# Substitutions in a nanobody modelled against a Pseudomonas bacteriophage protein

The target is a Pseudomonas bacteriophage protein, or possibly one domain of it. Its site combines an acidic loop with neighbouring strands and loops that expose aromatic, aliphatic and charged side chains.

Target sequence: MGMSAALSQDLLKYYFTAGAPITRPSAWYLSLHTADPGRSGGSEVAAGTDSAYARKAISFAVADAGSDGIFEAKNSADVNMNAGAVGASYIVTHVGVWTAATGGTFLGSIQLAVPLSTVAGTINSFATGDLYFEGI

Starting nanobody: QVQLVESGGGLVRPGGSLRLSCAASGSISGINVLGWYRQAPGKQRELVARIHRIQATTYADSVKGRFTISRDNAKNAVYLQMNSLKPEDTAVYYCNARRYGPEDEDYWGQGTQVTVSS

Co-folded model of the target and the binder:
Amino acid sequence: MGMSAALSQDLLKYYFTAGAPITRPSAWYLSLHTADPGRSGGSEVAAGTDSAYARKAISFAVADAGSDGIFEAKNSADVNMNAGAVGASYIVTHVGVWTAATGGTFLGSIQLAVPLSTVAGTINSFATGDLYFEGI
Amino acid sequence: QVQLVESGGGLVRPGGSLRLSCAASGSISGINVLGWYRQAPGKQRELVARIHRIQATTYADSVKGRFTISRDNAKNAVYLQMNSLKPEDTAVYYCNARRYGPEDEDYWGQGTQVTVSS
């Protein structure tokens, strides 16, 4: 799991300075990536690779960490990506989270335990609780 | 409900190895996160390793390269292979299971003692 440069900066400004308010995101979107997105959200699936690809809305809830004091923001509903277009052939290694369906601010990424092979008709799906960011 | 039972703890010399097992009394197929935690006397319980259904495995910095967590869904079991053990690894080790859903579920085992001493 990796927090973006933008998110890291915003959190530090929000909690440790009296500066201008940071803009709170109003929506979140899940992206697919074929390599490590780094701190700025690179390697997102491009239209040239899969013309059906689009980011999908995702919602989060904070889970109580229980006895270990580690809280988590987990996806609160299933997320189903578009089926791969005819001719699609790629491997998803990471997912990312953004504040908009296009453009927006990259918030962070999650490395998948097992890369997901995507071809025509493949629907990459993530059940409730499968995706989460830890507040370590 | 899922009950978790740890085994495989014991006394071992520094540099030695142990393999901990955690048996679940029910299916773990719907469980999002399985993990090992440890608690030494006078200290707070700390994360050792988590194995996730989808995300990459997480390890505490103090055990990276020495410990390996694994799961076997067919046997409803999770394991912790501990190599190159050090006296500071001495603790009670607990198995933990978490299911995220409309109401989050958090299950803990009773613990198994690991003692690393010369």
């Amino acid at each position: 799991m990796g927090m973006s440069a933008a998110l890291s900066q915003d959190l530090l400004k929000y909690y440790f300075t009296a500066g201008a308010p940071i803009t709170r995101p109003s929506a979140w979107y899940l992206s697919l990536h074929t390599a490590d997105p780094g701190r700025s959200g690179g390697s997102e699936v491009a239209a040239g690779t899969d013309s059906a690809y689009a980011r999908k809305a995702i919602s989060f809830a904070v889970a109580d960490a229980g006895s270990d004091g580690i809280f988590e923001a987990k996806n609160s509903a299933d997320v189903n990506m578009n089926a791969g277009a005819v001719g699609a052939s790629y491997i998803v290694t990471h997912v990312g989270v953004w504040t908009a369906a296009t453009g927006g601010t990259f918030l962070g990424s999650i490395q998948l335990a097992v890369p997901l092979s995507t071809v025509a008709g493949t629907i990459n799906s993530f059940a409730t609780g499968d995706l989460y960011f830890e507040g370590i | 409900q899922v009950q978790l039972v740890e085994s495989g703890g014991g006394l071992v010399r520094p540099g030695g190895s142990l393999r901990l097992s955690c048996a679940a009394s029910g299916s773990i197929s719907g469980i999002n996160v399985l993990g090992w935690y440890r608690q030494a006397p006078g200290k707070q319980r700390e994360l050792v390793a988590r194995i996730h259904r989808i995300q990459a495995t997480t390890y505490a910095d103090s055990v990276k390269g020495r410990f390996t967590i694994s799961r076997d869904n067919a046997k409803n079991a999770v394991y912790l292979q501990m190599n190159s053990l050090k006296p500071e690894d001495t603790a009670v080790y607990y198995c933990n299971a978490r299911r995220y859903g409309p109401e989050d579920e958090d299950y803990w085992g009773q613990g198994t003692q690991v003692t690393v001493s010369s």

All structures and binding outcomes here are computed predictions rather than measurements. Numbering runs sequentially along each chain and follows no antibody scheme. Each candidate is built on the best design so far and compared with it.

## CDR3 and CDR1

The first candidate changes G to R at position 101, in CDR3, where the glycine only grazes target K74. The mutant's predicted binding is diminished. No reliable pose emerges, perhaps because arginine brings positive charge near that lysine or restricts the loop.

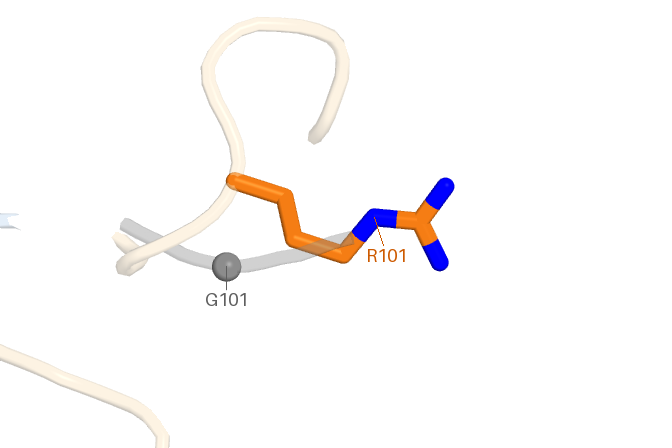
G to R at position 101, with no target residue near enough to draw; close-ups show old side chains in gray, new ones in orange and target residues in blue. Here and below, any dashes link polar atoms that lie close in one sampled model; the text follows the consensus of the predictions, so the two can differ.

The next pairs G to R at position 101 with R to Y at position 98. Binder R98 contacts target A65, hydrogen-bonds to its backbone and forms salt bridges with target D68 and E72. The predicted outcome is a loss of affinity. The pose is uncertain, and since R101 is unfavorable alone, this says little about tyrosine.

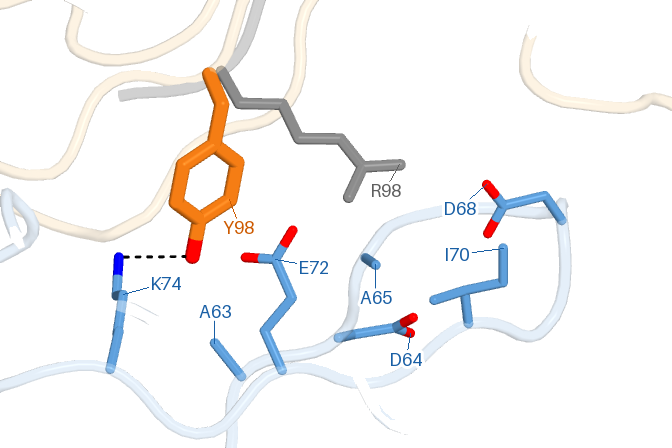
R to Y at position 98, with target A65, D68, E72 and K74.

In CDR1, binder N32 hydrogen-bonds to target D130 and the backbone of G129. With N to W at position 32, predicted affinity falls. No dependable complex is modelled; the bulky indole may fit poorly where a small amide meets the target loop.

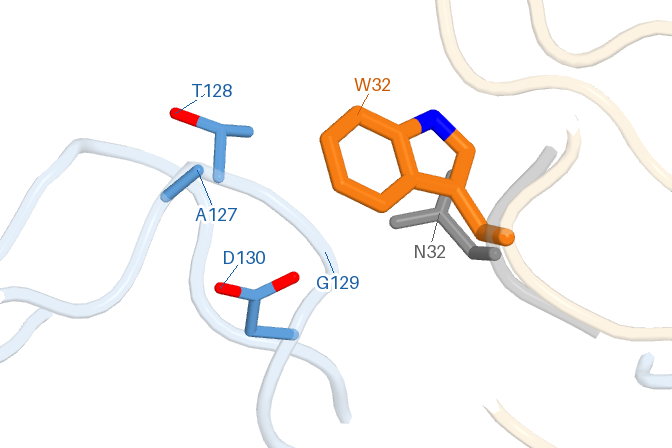
N to W at position 32, beside target T128, G129 and D130.

Another candidate makes R to N at position 98, replacing the arginine that bridges target D68 and E72. Its predicted binding trails that of the best design so far. The binder is not reliably placed, plausibly because asparagine has neither arginine's reach nor its charge.

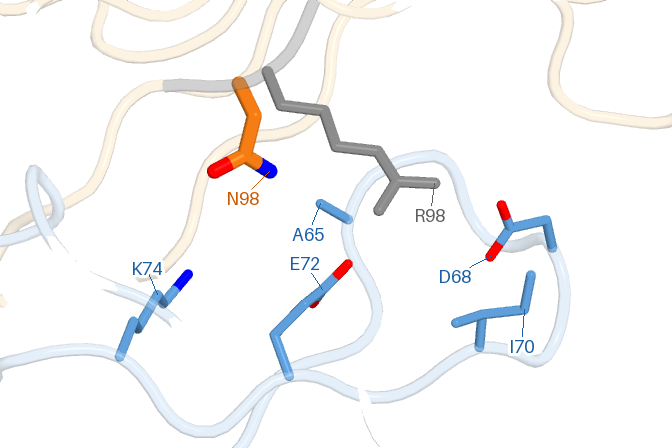
R to N at position 98, near target A65, D68 and E72.

## CDR2 and CDR3 at the strands and acidic loop

Two CDR2 substitutions come together: H to Y at position 52 and A to V at position 56. Binder H52 packs against and hydrogen-bonds to target Y132, while A56 lies against target Q111, backbone bonded to backbone. The complex is predicted to be tighter, and both substitutions are carried forward. Binder Y52 stays against Y132 and hydrogen-bonds to target E134, and V56 keeps the Q111 contacts, although R98 loses its bridge to target E72. Tyrosine's reach or valine's preference for extended backbone may help, but neither is tested alone.

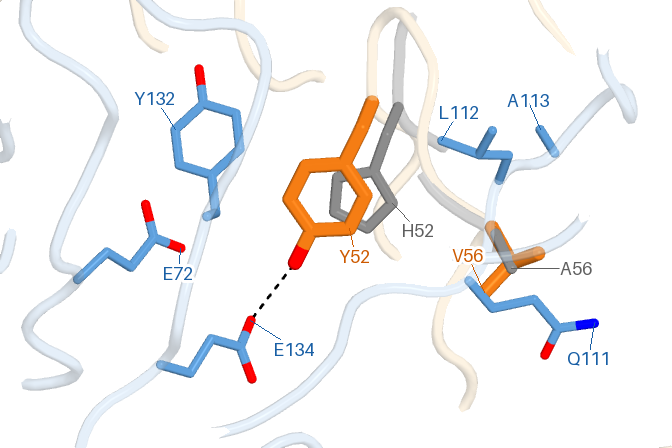
H to Y at position 52 and A to V at position 56, with target Q111, Y132 and E134.

Binder R98 now holds target D68 and the A65 backbone. The variant with R to E at position 98 is set against the best design so far, and its predicted binding is far inferior. It yields no trustworthy pose, probably because it sets a carboxylate against an acidic loop.

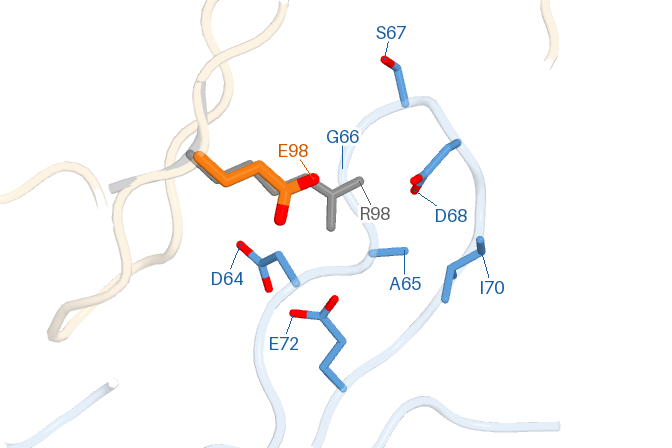
R to E at position 98, laid onto the earlier pose near target D64, D68 and E72.

The next candidate combines R to N at position 50 with V to L at position 56. Binder R50 forms salt bridges with target E72 and E134, and V56 pairs with target Q111. Predicted binding is greatly diminished, and the pose is unresolved. Lost charge pairing is a likely cause, though leucine may contribute.

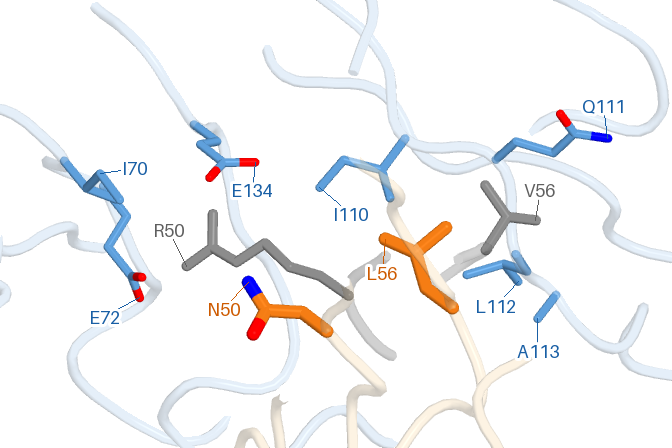
R to N at position 50 and V to L at position 56, with target E72, Q111 and E134.

Y to W at position 52 accompanies Y to F at position 100. Binder Y52 contacts target Y132 and E134; Y100 rests on target A63, K74 and Y132 and hydrogen-bonds to E72. The prediction is a loss of affinity. Binder W52 packs against and hydrogen-bonds to Y132, while F100 touches target A63, K74 and G129. The bonds from these positions to both glutamates disappear, which may outweigh the salt bridges regained by binder R98 and D104.

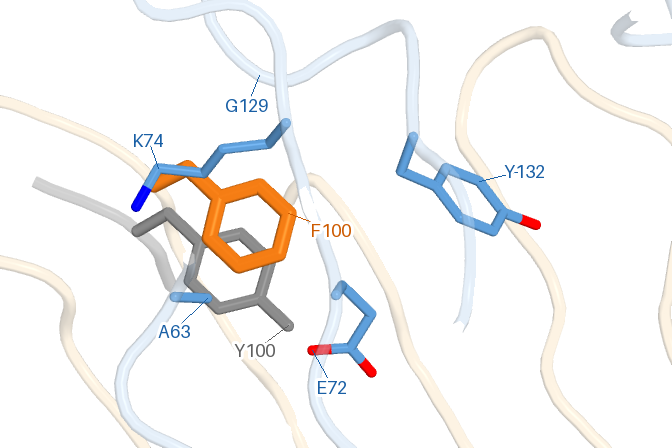
Y to F at position 100, among target A63, E72, K74 and Y132.

R to N at position 98 is then tried in the current background, where the arginine engages target A65 and D68. Predicted affinity falls sharply. Again no reliable pose results, suggesting that a short amide cannot replace those contacts.

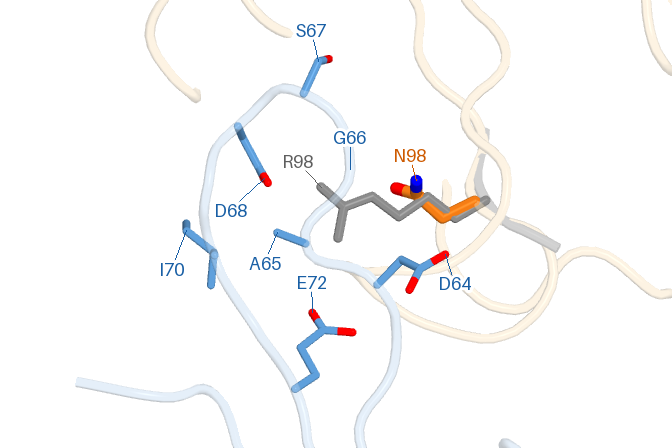
R to N at position 98, laid onto the earlier pose beside target A65 and D68.

Another pair is I to L at position 54 and Y to R at position 100. Binder I54 pairs its backbone with target A113 and nestles against F126, D130 and L131; Y100 lies on target A63, K74 and Y132. Predicted binding trails far behind that of the best design so far, with no credible pose. Leucine's different branching or arginine's charge beside K74 could be responsible.

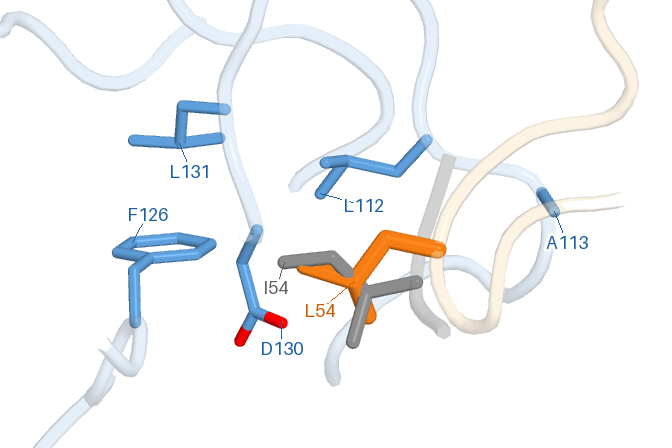
I to L at position 54, with target A113, F126 and L131.

R to Y at position 98 now comes alone, replacing the arginine's links to target D68 and the A65 backbone. The complex is predicted to be tighter, and Y98 is carried forward. The ring packs against target A63, A65 and Y132 and hydrogen-bonds to K74. Binder Y37 and R50 take up bonds to the A65 backbone, while Y52 lets go of target E134 and Y100 of A63 and E72. Aromatic packing, which asparagine and glutamate cannot supply, apparently more than replaces the charge.

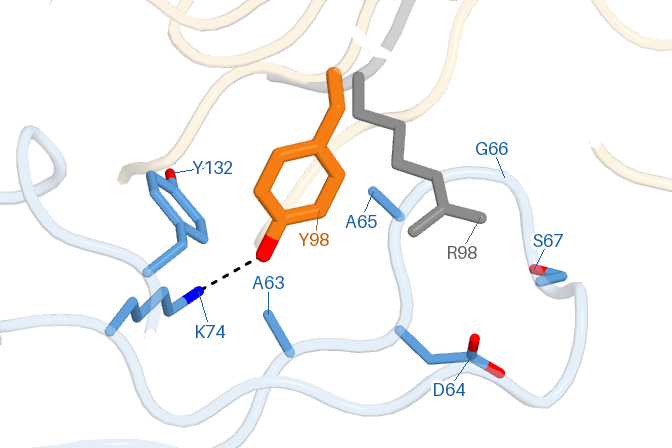
R to Y at position 98, with target A63, A65, K74 and Y132.

Q to L at position 55 is combined with Y to F at position 100. Binder Q55 lies against target I110 and Y132 and hydrogen-bonds to the Y132 backbone; Y100 now touches target K74, S76 and T128. Against the best design so far, predicted binding is far inferior, and the pose is uncertain. Each substitution removes a polar group, so the lost glutamine bond is only one possible cause.

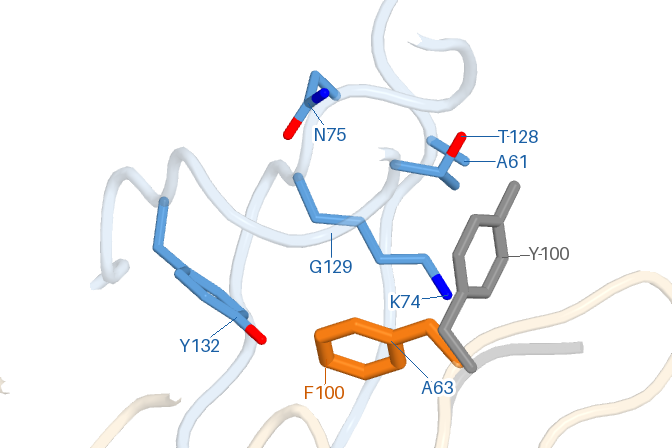
Y to F at position 100, near target K74, T128 and G129.

The following candidate makes I to R at position 54, where isoleucine packs against target F126, D130 and L131. Predicted binding is greatly diminished. No convincing pose appears; a long, charged side chain probably suits this largely hydrophobic patch poorly, despite the nearby aspartate.

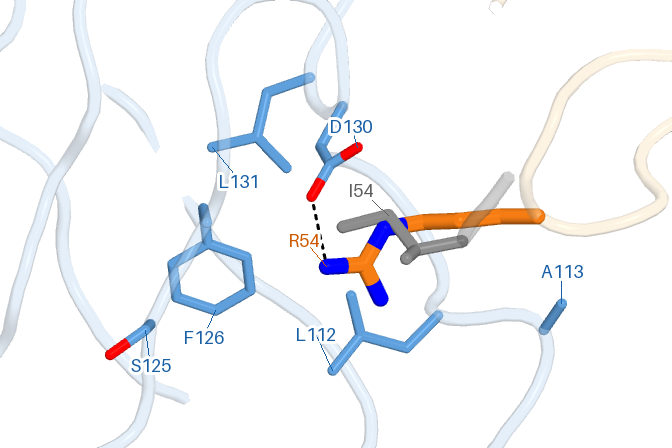
I to R at position 54, beside target F126, D130 and L131.

## CDR2, CDR3 and the target backbone

T to P at position 57 comes with D to N at position 106. Binder T57 makes no persistent target contact, while D106 touches target G66 and hydrogen-bonds to its backbone. The predicted outcome is a gain of affinity, and both substitutions are kept. Binder N106 hydrogen-bonds to the backbones of target D64 and G66 and packs against A65, and Y98 also reaches D64. Removing negative charge beside this acidic loop plausibly helps. P57 has no lasting contact either but might stiffen CDR2, so the credit cannot be assigned.

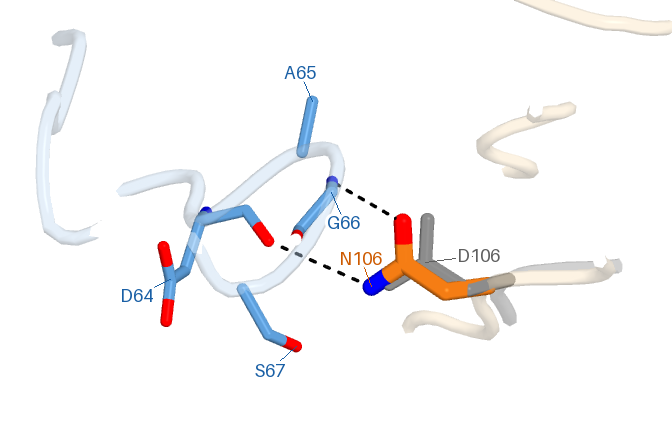
D to N at position 106, against target D64, A65 and G66.

Binder R50 now bridges target D68 and E72, packs against I70 and hydrogen-bonds to the A65 and I70 backbones. With R to W at position 50, predicted affinity falls steeply. No reliable complex is modelled, probably because tryptophan, like asparagine, cannot sustain the arginine's charged network.

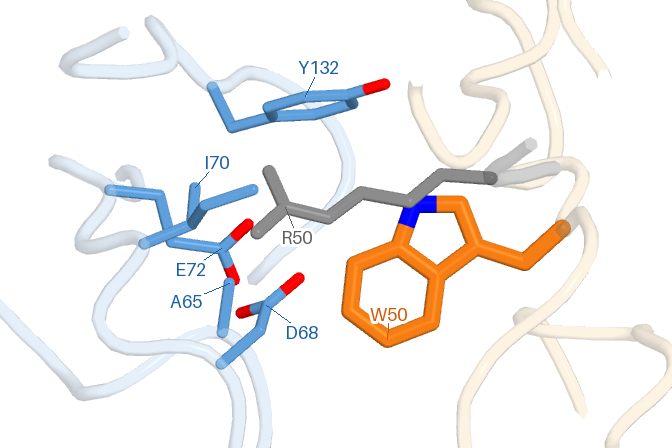
R to W at position 50, with target A65, D68, I70 and E72.

## The interface as a whole

The best design overall carries Y52, V56, P57, Y98 and N106. It is predicted to bind far better than the starting nanobody, with a confidently modelled interface.

Final sequence: QVQLVESGGGLVRPGGSLRLSCAASGSISGINVLGWYRQAPGKQRELVARIYRIQVPTYADSVKGRFTISRDNAKNAVYLQMNSLKPEDTAVYYCNAYRYGPEDENYWGQGTQVTVSS

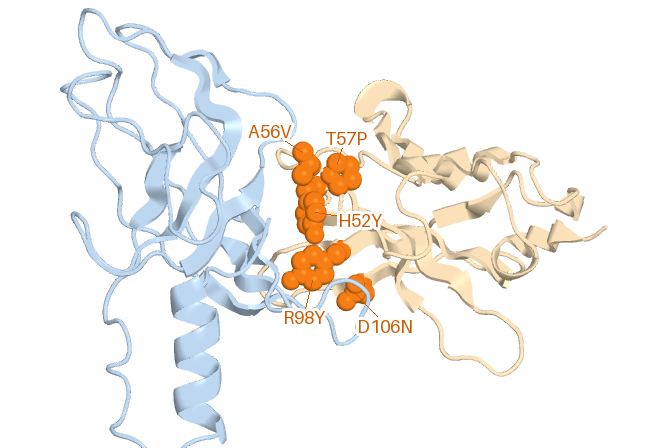
The final complex, with the target pale blue, the binder pale orange and side chains that differ from the start as orange spheres.

The predictions favor arginine at binder position 50, facing target D68 and E72, and tyrosine at 98, against target A63 to A65 and K74. In CDR2 they favor isoleucine at 54 against target F126 and L131, and a small amide at CDR1 position 32 beside target G129. On evidence from paired substitutions, they also favor tyrosines at binder 52 and 100, glutamine at 55 for the target Y132 backbone, valine at 56 along target Q111, and neutral asparagine at 106 together with proline at 57. They disfavor tryptophan at binder 32 or 50, arginine at 54 or 101, and short polar or acidic side chains at 98.